A tyrosine sat on a strand in the middle of this site, offering its ring to whatever lay against it. Nearby were a proline, a leucine and valines, along with several acidic side chains. The site belonged to immunity protein 74 of a polymorphic toxin system from Pseudomonadota, and the sequence used may represent just one domain.

The target sequence was: MTYTVLMVSRGEIVLSDGKRTVRAPGEALSSGVDNGPAFVVYVDSMKYVEPQGDGETIDNATREAVISAITDYFLSRRTTVDFES

The starting design, a helical minibinder of 70 residues, was: MSERERALRAEVERQLERIEEAYERGEDHAPYRVRRLKRLVKKYGDTPSVRELFREYGDVYERYVKPAFQ

A model of the two together, with the target as the first chain:
């Protein structure tokens, strides 16, 4: 399965693989504080959301696919993302 | 105030807003947001401007943040 980032807000990232939609809660980080990552994702709080989900926690295979997609998204923008649990 | 200090103050303020929002919505990631703020403050944030911001957000600070620093 391949997830695509649909939207990045200050407090979440939304992704889809064409079947399911995942909400990854997080926080946009200011580059003015240090040279750290542009975003942090709270990996234990990623959920399937509407229309095909009901807020249930994603499985491990989806978690890996979503992490990969988020990492690639920020890498293509020449920056990094942290994942916290 | 320096550019770094201004950025830090803005970041702390934004995280306080997100903490309040997450707890009000019952989001299970709310404690992780508090831990992140604690780490940020420990690393960069013992400044007068951040202390003033905690006073301005006093109810958010007292309800959600201060217990995590104990």
């Amino acid at each position: 399965m391949t997830y695509t980032v649909l939207m990045v807000s200050r407090g979440e990232i939304v992704l889809s693989d064409g079947k399911r939609t995942v909400r990854a809660p997080g926080e946009a980080l200011s580059s003015g504080v240090d040279n750290g990552p542009a975003f942090v994702v709270y990996v234990d709080s990623m959920k399937y959301v509407e229309p095909q989900g009901d807020g249930e926690t994603i499985d491990n295979a989806t978690r890996e696919a979503v992490i990969s997609a988020i990492t690639d998204y920020f890498l293509s923008r020449r920056t990094t993302v942290d994942f916290e649990s | 105030m320096s550019e770094r200090e201004r950025a830090l103050r803005a970041e702390v303020e934004r995280q306080l807003e997100r903490i309040e929002e997450a707890y009000e919505r019952g989001e299970d990631h709310a404690p992780y947001r508090v831990r992140r703020l604690k780490r940020l403050v420990k690393k960069y944030g013992d400044t007068p401007s951040v202390r003033e911001l905690f006073r301005e957000y006093g109810d958010v600070y007292e309800r959600y943040v201060k217990p995590a620093f104990q």

Every structure and binding outcome here was predicted, with no affinity measurement behind it.

In the starting model, the binder's second helix put His29, Tyr32 and Arg33 against that tyrosine, Tyr42, while its first helix ran past target Glu27 and the loop from Leu29 to Asp34. Each variant was made from the best design so far, which I'll call the incumbent.

The first variant, R33H+K43I, ranked lower than the start. Binder Arg33 had touched Tyr42, paired with target Glu27 and hydrogen-bonded to the backbone of target Gly11 and Gly26, while binder Lys43 had paired with target Asp34. Losing those positive charges may have mattered, but the variant had no reliable pose in which to check.

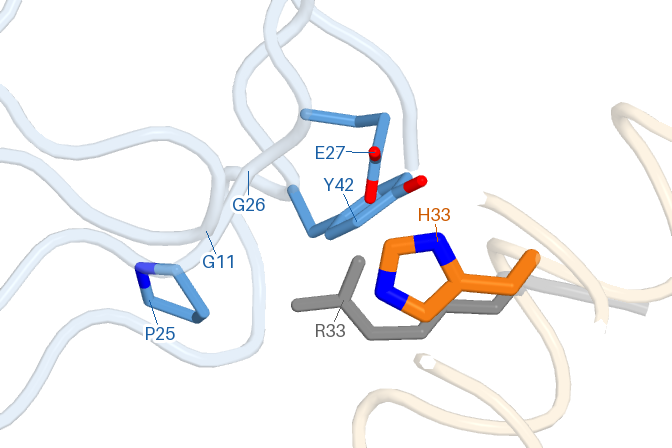
R33H is overlaid on the earlier pose near target Gly11, Gly26, Glu27 and Tyr42, with the old side chain gray, the new one orange and target residues blue. These views use one predicted model apiece and draw its polar contacts as dashes; only those that persist from model to model count as bonds in the text.

R18A reduced predicted binding. In the first helix, Arg18 had formed a salt bridge with target Glu27, despite lying near the positive charge of target Arg10. The alanine variant could not be placed with confidence. I'd infer that, in this background, the arginine's attraction outweighed its repulsion.

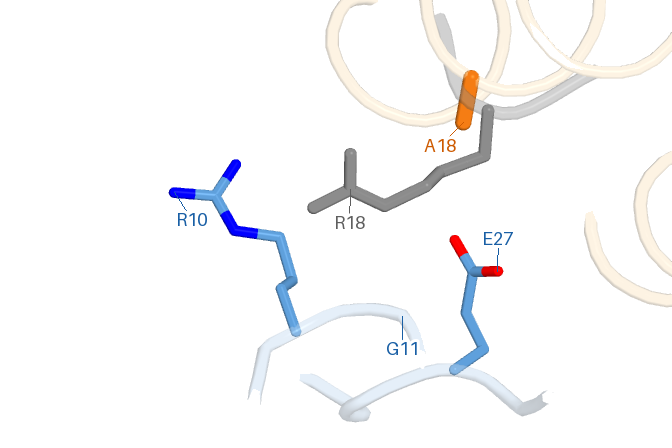
R18A is shown with target Arg10, Gly11 and Glu27.

With L8S+R14V+R39M, the design ranked lower. Binder Leu8 had only grazed target Val33, but Arg14 and Arg39 had formed salt bridges to target Glu27 and Glu84, respectively. Neither valine nor methionine could replace such a pairing. With no dependable model of the complex, the cost could not be traced to any one substitution.

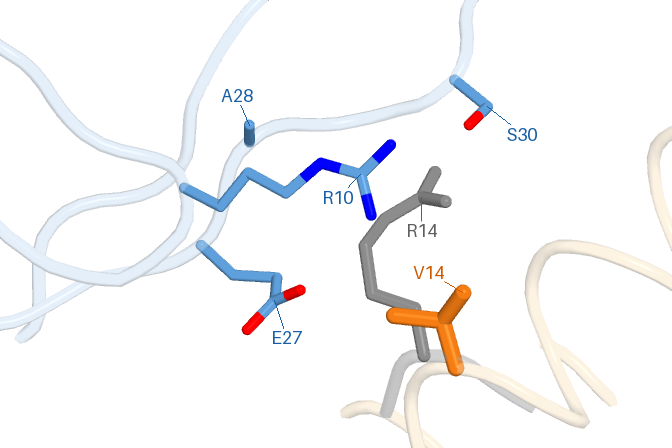
R14V appears beside target Arg10, Glu27, Ala28 and Ser30.

Predicted binding was reduced by A7Q+E11R+R36Q. The binder's small Ala7 had fitted against target Gly32 and Val33, and Glu11 had hydrogen-bonded to the backbone of target Ser30. Binder Arg36 had lain across target Leu29 and Val40 while pairing with Glu84. Crowding at the loop or lost packing might explain the result, though the new arrangement was uncertain.

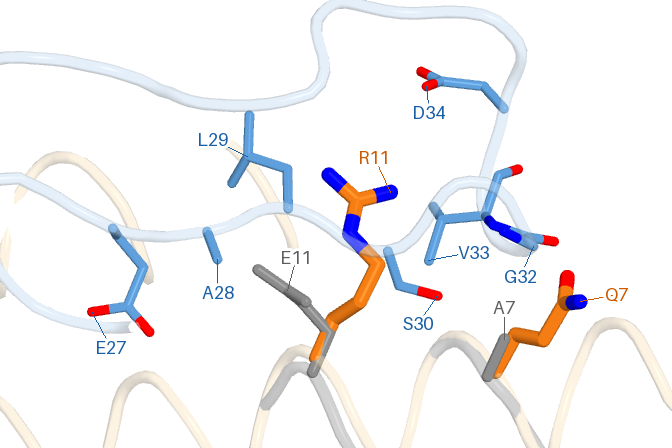
E11R and A7Q are overlaid on the earlier pose near target Leu29, Ser30, Gly32 and Val33.

D28P+H29Y ranked below the incumbent. In the loop before the second helix, Asp28 had engaged target Ser45 and Lys47, and neighbouring His29 had nestled among target Pro25, Tyr42 and Ser45. Proline removed a charge and restricted the backbone, while tyrosine needed more room. Either could have disturbed this corner, and no trustworthy pose emerged.

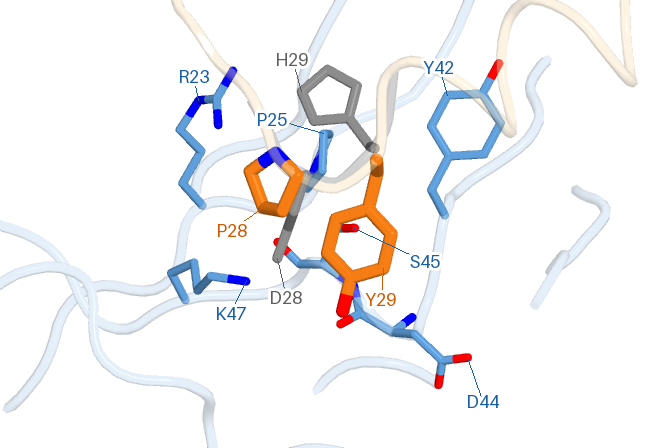
H29Y and D28P are overlaid on the earlier pose with target Pro25, Tyr42, Ser45 and Lys47.

Next came R4E+E27D+H29R, which reduced predicted binding. Binder Arg4 had donated a hydrogen bond to the backbone of target Val33, something glutamate could not do. The binder's own Glu27, which had paired with target Arg23, was shortened, and the compact His29 ring became a long, charged chain. Where the replacements sat remained unresolved.

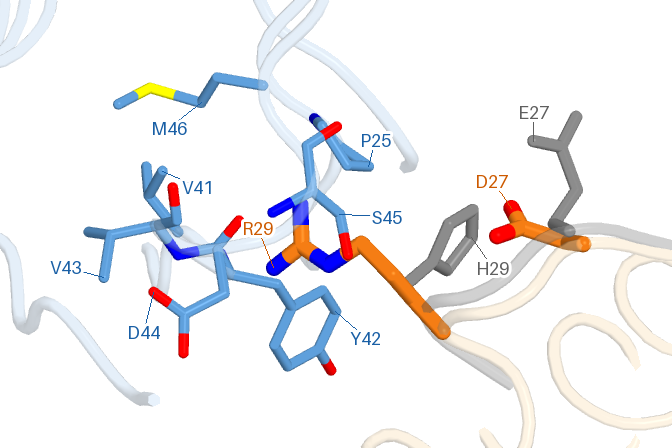
H29R and E27D are overlaid on the earlier pose near target Pro25, Tyr42, Asp44 and Ser45.

R4L+Q15R ranked higher and became the incumbent. In the first helix, Gln15 had only brushed target Glu27 and Leu29, whereas Arg15 lay against Glu27 and hydrogen-bonded to the backbone of target Ala28. Leu4 made no lasting contact, and binder Ala7 slipped off target Gly32. The arginine's longer reach seemed the likelier source of the gain, although it was never tested alone.

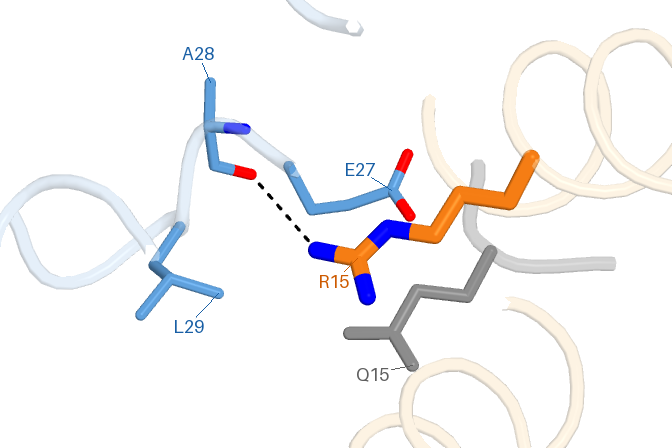
Q15R is shown with target Glu27, Ala28 and Leu29.

On that background, R33M improved predicted binding and was carried forward. Methionine kept the packing against target Tyr42 but gave up the arginine's backbone hydrogen bonds and its salt bridge to target Glu27. It also removed a positive charge near target Arg23.

Elsewhere, binder Leu4 settled onto target Val33, and Ala7 onto Gly32 and Val33. Binder Arg14 no longer sat close to target Arg10, and Arg18 lost its salt bridge. This single substitution earned the credit, perhaps because a flexible, nonpolar chain could cover the tyrosine without the cost of pulling a charge out of water.

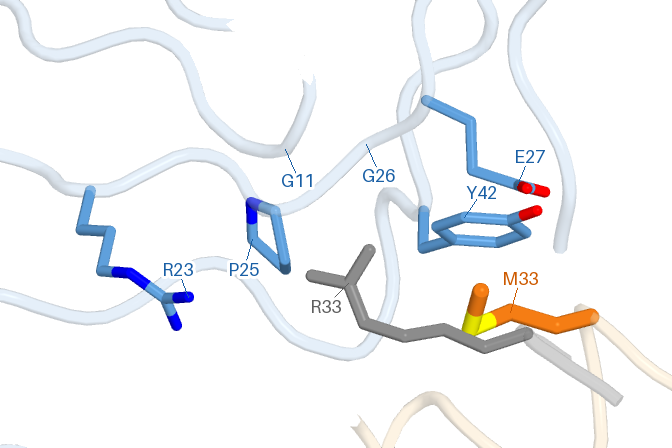
R33M appears among target Gly11, Arg23, Gly26, Glu27 and Tyr42.

E21L+Y32H+R36Y ranked lower. Binder position 21 had no steady contact with either side chain. Tyr32 had touched target Tyr42, Glu84 and Ser85 and hydrogen-bonded to Asp44, but the smaller histidine kept only Tyr42. Tyr36 traded salt bridges with target Asp82 and Glu84 for packing across Leu29, Val40 and both acids, plus a hydrogen bond to Asp82. New salt bridges formed elsewhere, while binder Lys43 and Tyr44 lost their polar links to target Asp34.

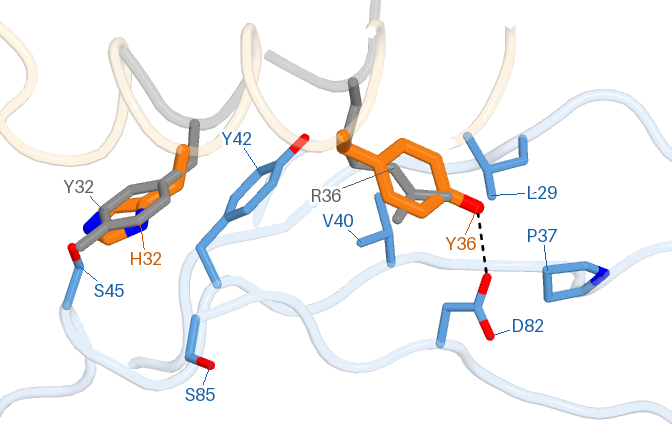
R36Y and Y32H are shown with target Leu29, Val40, Tyr42, Asp82 and Ser85.

R14F+D28T+R39K sharply reduced predicted binding. Phe14 found packing against target Arg10. Thr28 kept the hydrogen bond to target Ser45 but lost the salt bridge to Lys47, and Lys39 scarcely reached target Glu84, where arginine had paired. Binder Tyr32 also let go of target Asp44 and Glu84. Losing charge pairs at both ends of the second helix's contact surface was a plausible cause.

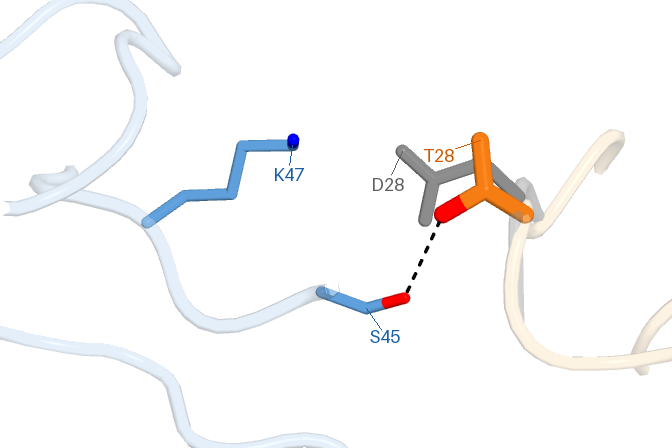
D28T is shown beside target Ser45 and Lys47.

Y32H+R36Y, now with Glu21 left in place, ranked lower, so the earlier drop had not required the leucine. Tyr36 made the same contacts as before, and His32 touched target Tyr42 and Ser85, hydrogen-bonding to the latter's backbone. The bond to target Asp44 was missing again, as were salt bridges to target Arg23 and Asp34. This comparison could not separate the two substitutions.

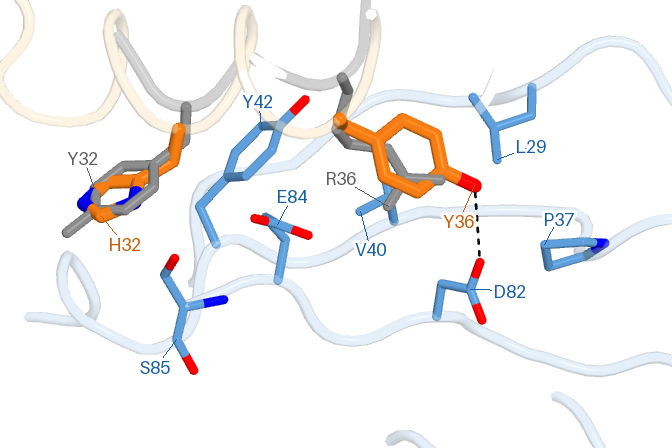
R36Y and Y32H appear with target Val40, Tyr42, Asp82, Glu84 and Ser85.

E27D+H29A+S49E ranked far lower. Alanine removed the ring that binder His29 had laid against target Pro25 and Tyr42, and aspartate shortened the binder's reach toward target Arg23. Ser49, in the third helix, had made no regular contact. I'd suspect the missing ring, but the variant gave no credible pose to support that.

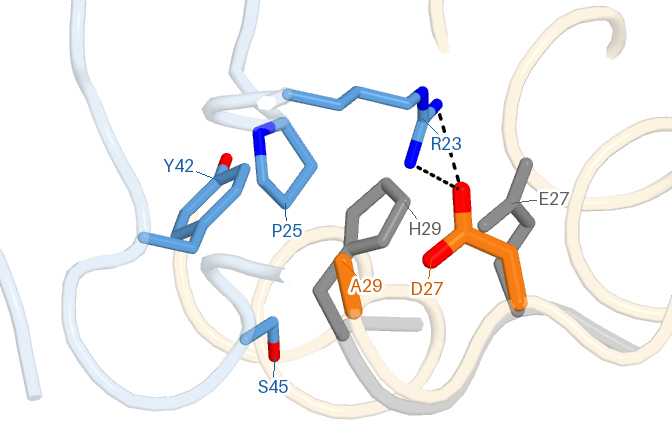
H29A and E27D are shown near target Arg23, Pro25, Tyr42 and Ser45.

With L4E+H29R, predicted binding was greatly reduced. Both substitutions put charges where the incumbent had used packing, Leu4 against target Val33 and His29 against target Pro25 and Tyr42. The complex could not be modelled reliably. Tyrosine, alanine and arginine at position 29 had now all accompanied losses, though always alongside other changes.

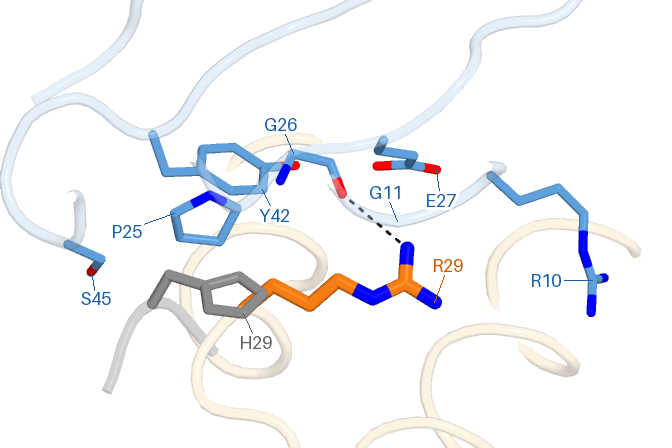
H29R appears among target Pro25, Gly26, Glu27, Tyr42 and Ser45.

E11R+D28P+K66R ranked far below the incumbent. Binder Glu11 had rested on target Ser30 and Val33, Asp28 had held target Ser45 and Lys47, and Lys66 in the fourth helix had no stable partner on the target. The charge reversal and the proline were thus the likelier culprits, although the binder's placement was too uncertain to tell.

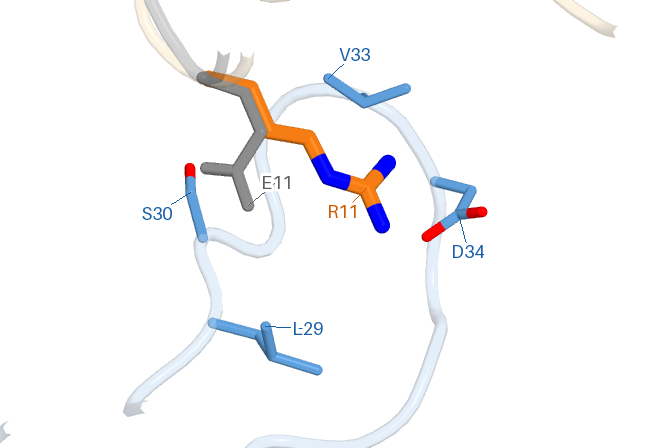
E11R is overlaid on the earlier pose beside target Leu29, Ser30, Val33 and Asp34.

L4R left predicted binding essentially unchanged, and the incumbent stayed. The leucine's contact with target Val33 disappeared, and the restored arginine found no consistent partner. That packing near the binder's tip apparently contributed little.

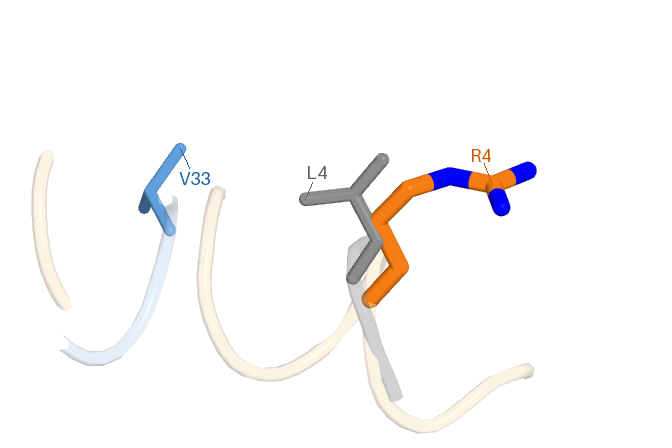
L4R is shown with target Val33.

L4R+E11L+R36Y ranked far higher, and all three substitutions were kept. This time Arg4 formed a salt bridge with target Asp34. Leu11 gave up the glutamate's hydrogen bond to target Ser30 and packed against Leu29. Tyr36 also covered target Leu29, along with Val40, Asp82 and Glu84, and hydrogen-bonded to Asp82. Binder Arg15 gained a salt bridge to target Glu27, while polar links to target Arg23, Asp44 and Ser45 were lost.

My reading is that leucine and tyrosine together enclosed a nonpolar patch around target Leu29, one from each helix. L4R alone had been neutral, and R36Y had ranked lower when accompanied by Y32H. That pointed toward Leu11, or its combination with Tyr36 while Tyr32 remained, but no variant isolated either effect.

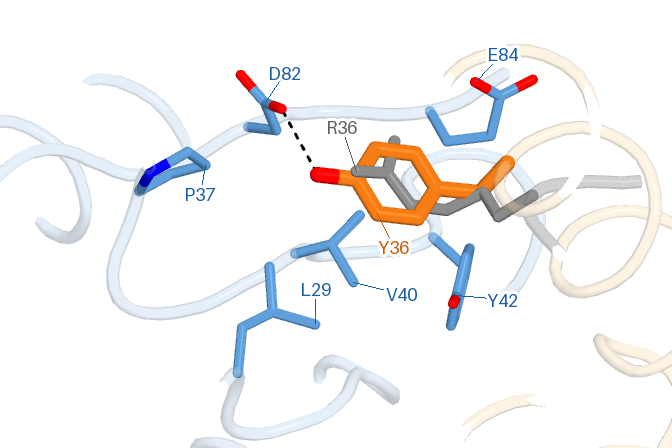
R36Y appears with target Leu29, Val40, Tyr42, Asp82 and Glu84.

R4K+M33K strongly reduced predicted binding against this new incumbent. Lys4 retained the charge that had paired with target Asp34, whereas Lys33 introduced one where methionine had lain on target Glu27 and Tyr42. No convincing pose was found. Position 33 was the likelier cause, given that methionine had also outranked arginine there.

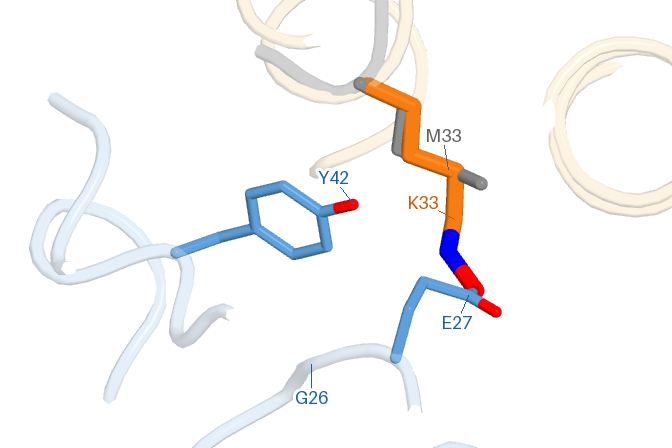
M33K is shown beside target Gly26, Glu27 and Tyr42.

The best design overall was therefore the one produced by L4R+E11L+R36Y. With position 4 back to arginine, it differed from the start by E11L+Q15R+R33M+R36Y. It ranked far higher than the start, and its interface was predicted with confidence.

Its sequence was: MSERERALRALVERRLERIEEAYERGEDHAPYMVRYLKRLVKKYGDTPSVRELFREYGDVYERYVKPAFQ

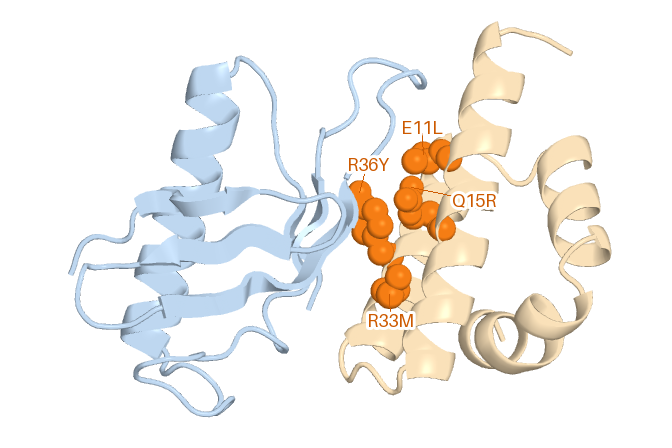
The whole final complex is shown with the target pale blue, the binder pale orange and the side chains that differ from the start as orange spheres.

So what did this target want from a binder? The predictions favored uncharged packing around target Tyr42, supplied by binder His29, Tyr32 and Met33, with the methionine supported by a substitution made alone. They also favored covering target Leu29 with a nonpolar side chain at binder position 11 and a tyrosine at 36, which could reach Val40 and hydrogen-bond to Asp82 as well.

Around that centre, they favored complementary charges: long arginines at binder positions 15 and 18 near target Glu27, another at 39 for target Asp82 and Glu84, and an aspartate at 28 for target Lys47. Position 4 accepted either leucine or arginine. The changes to avoid, judged mostly from combined substitutions, were positive charge at 11 or 33, replacing His29, shrinking Tyr32 to histidine, removing the acid at 28, and shortening the arginines at 18 or 39.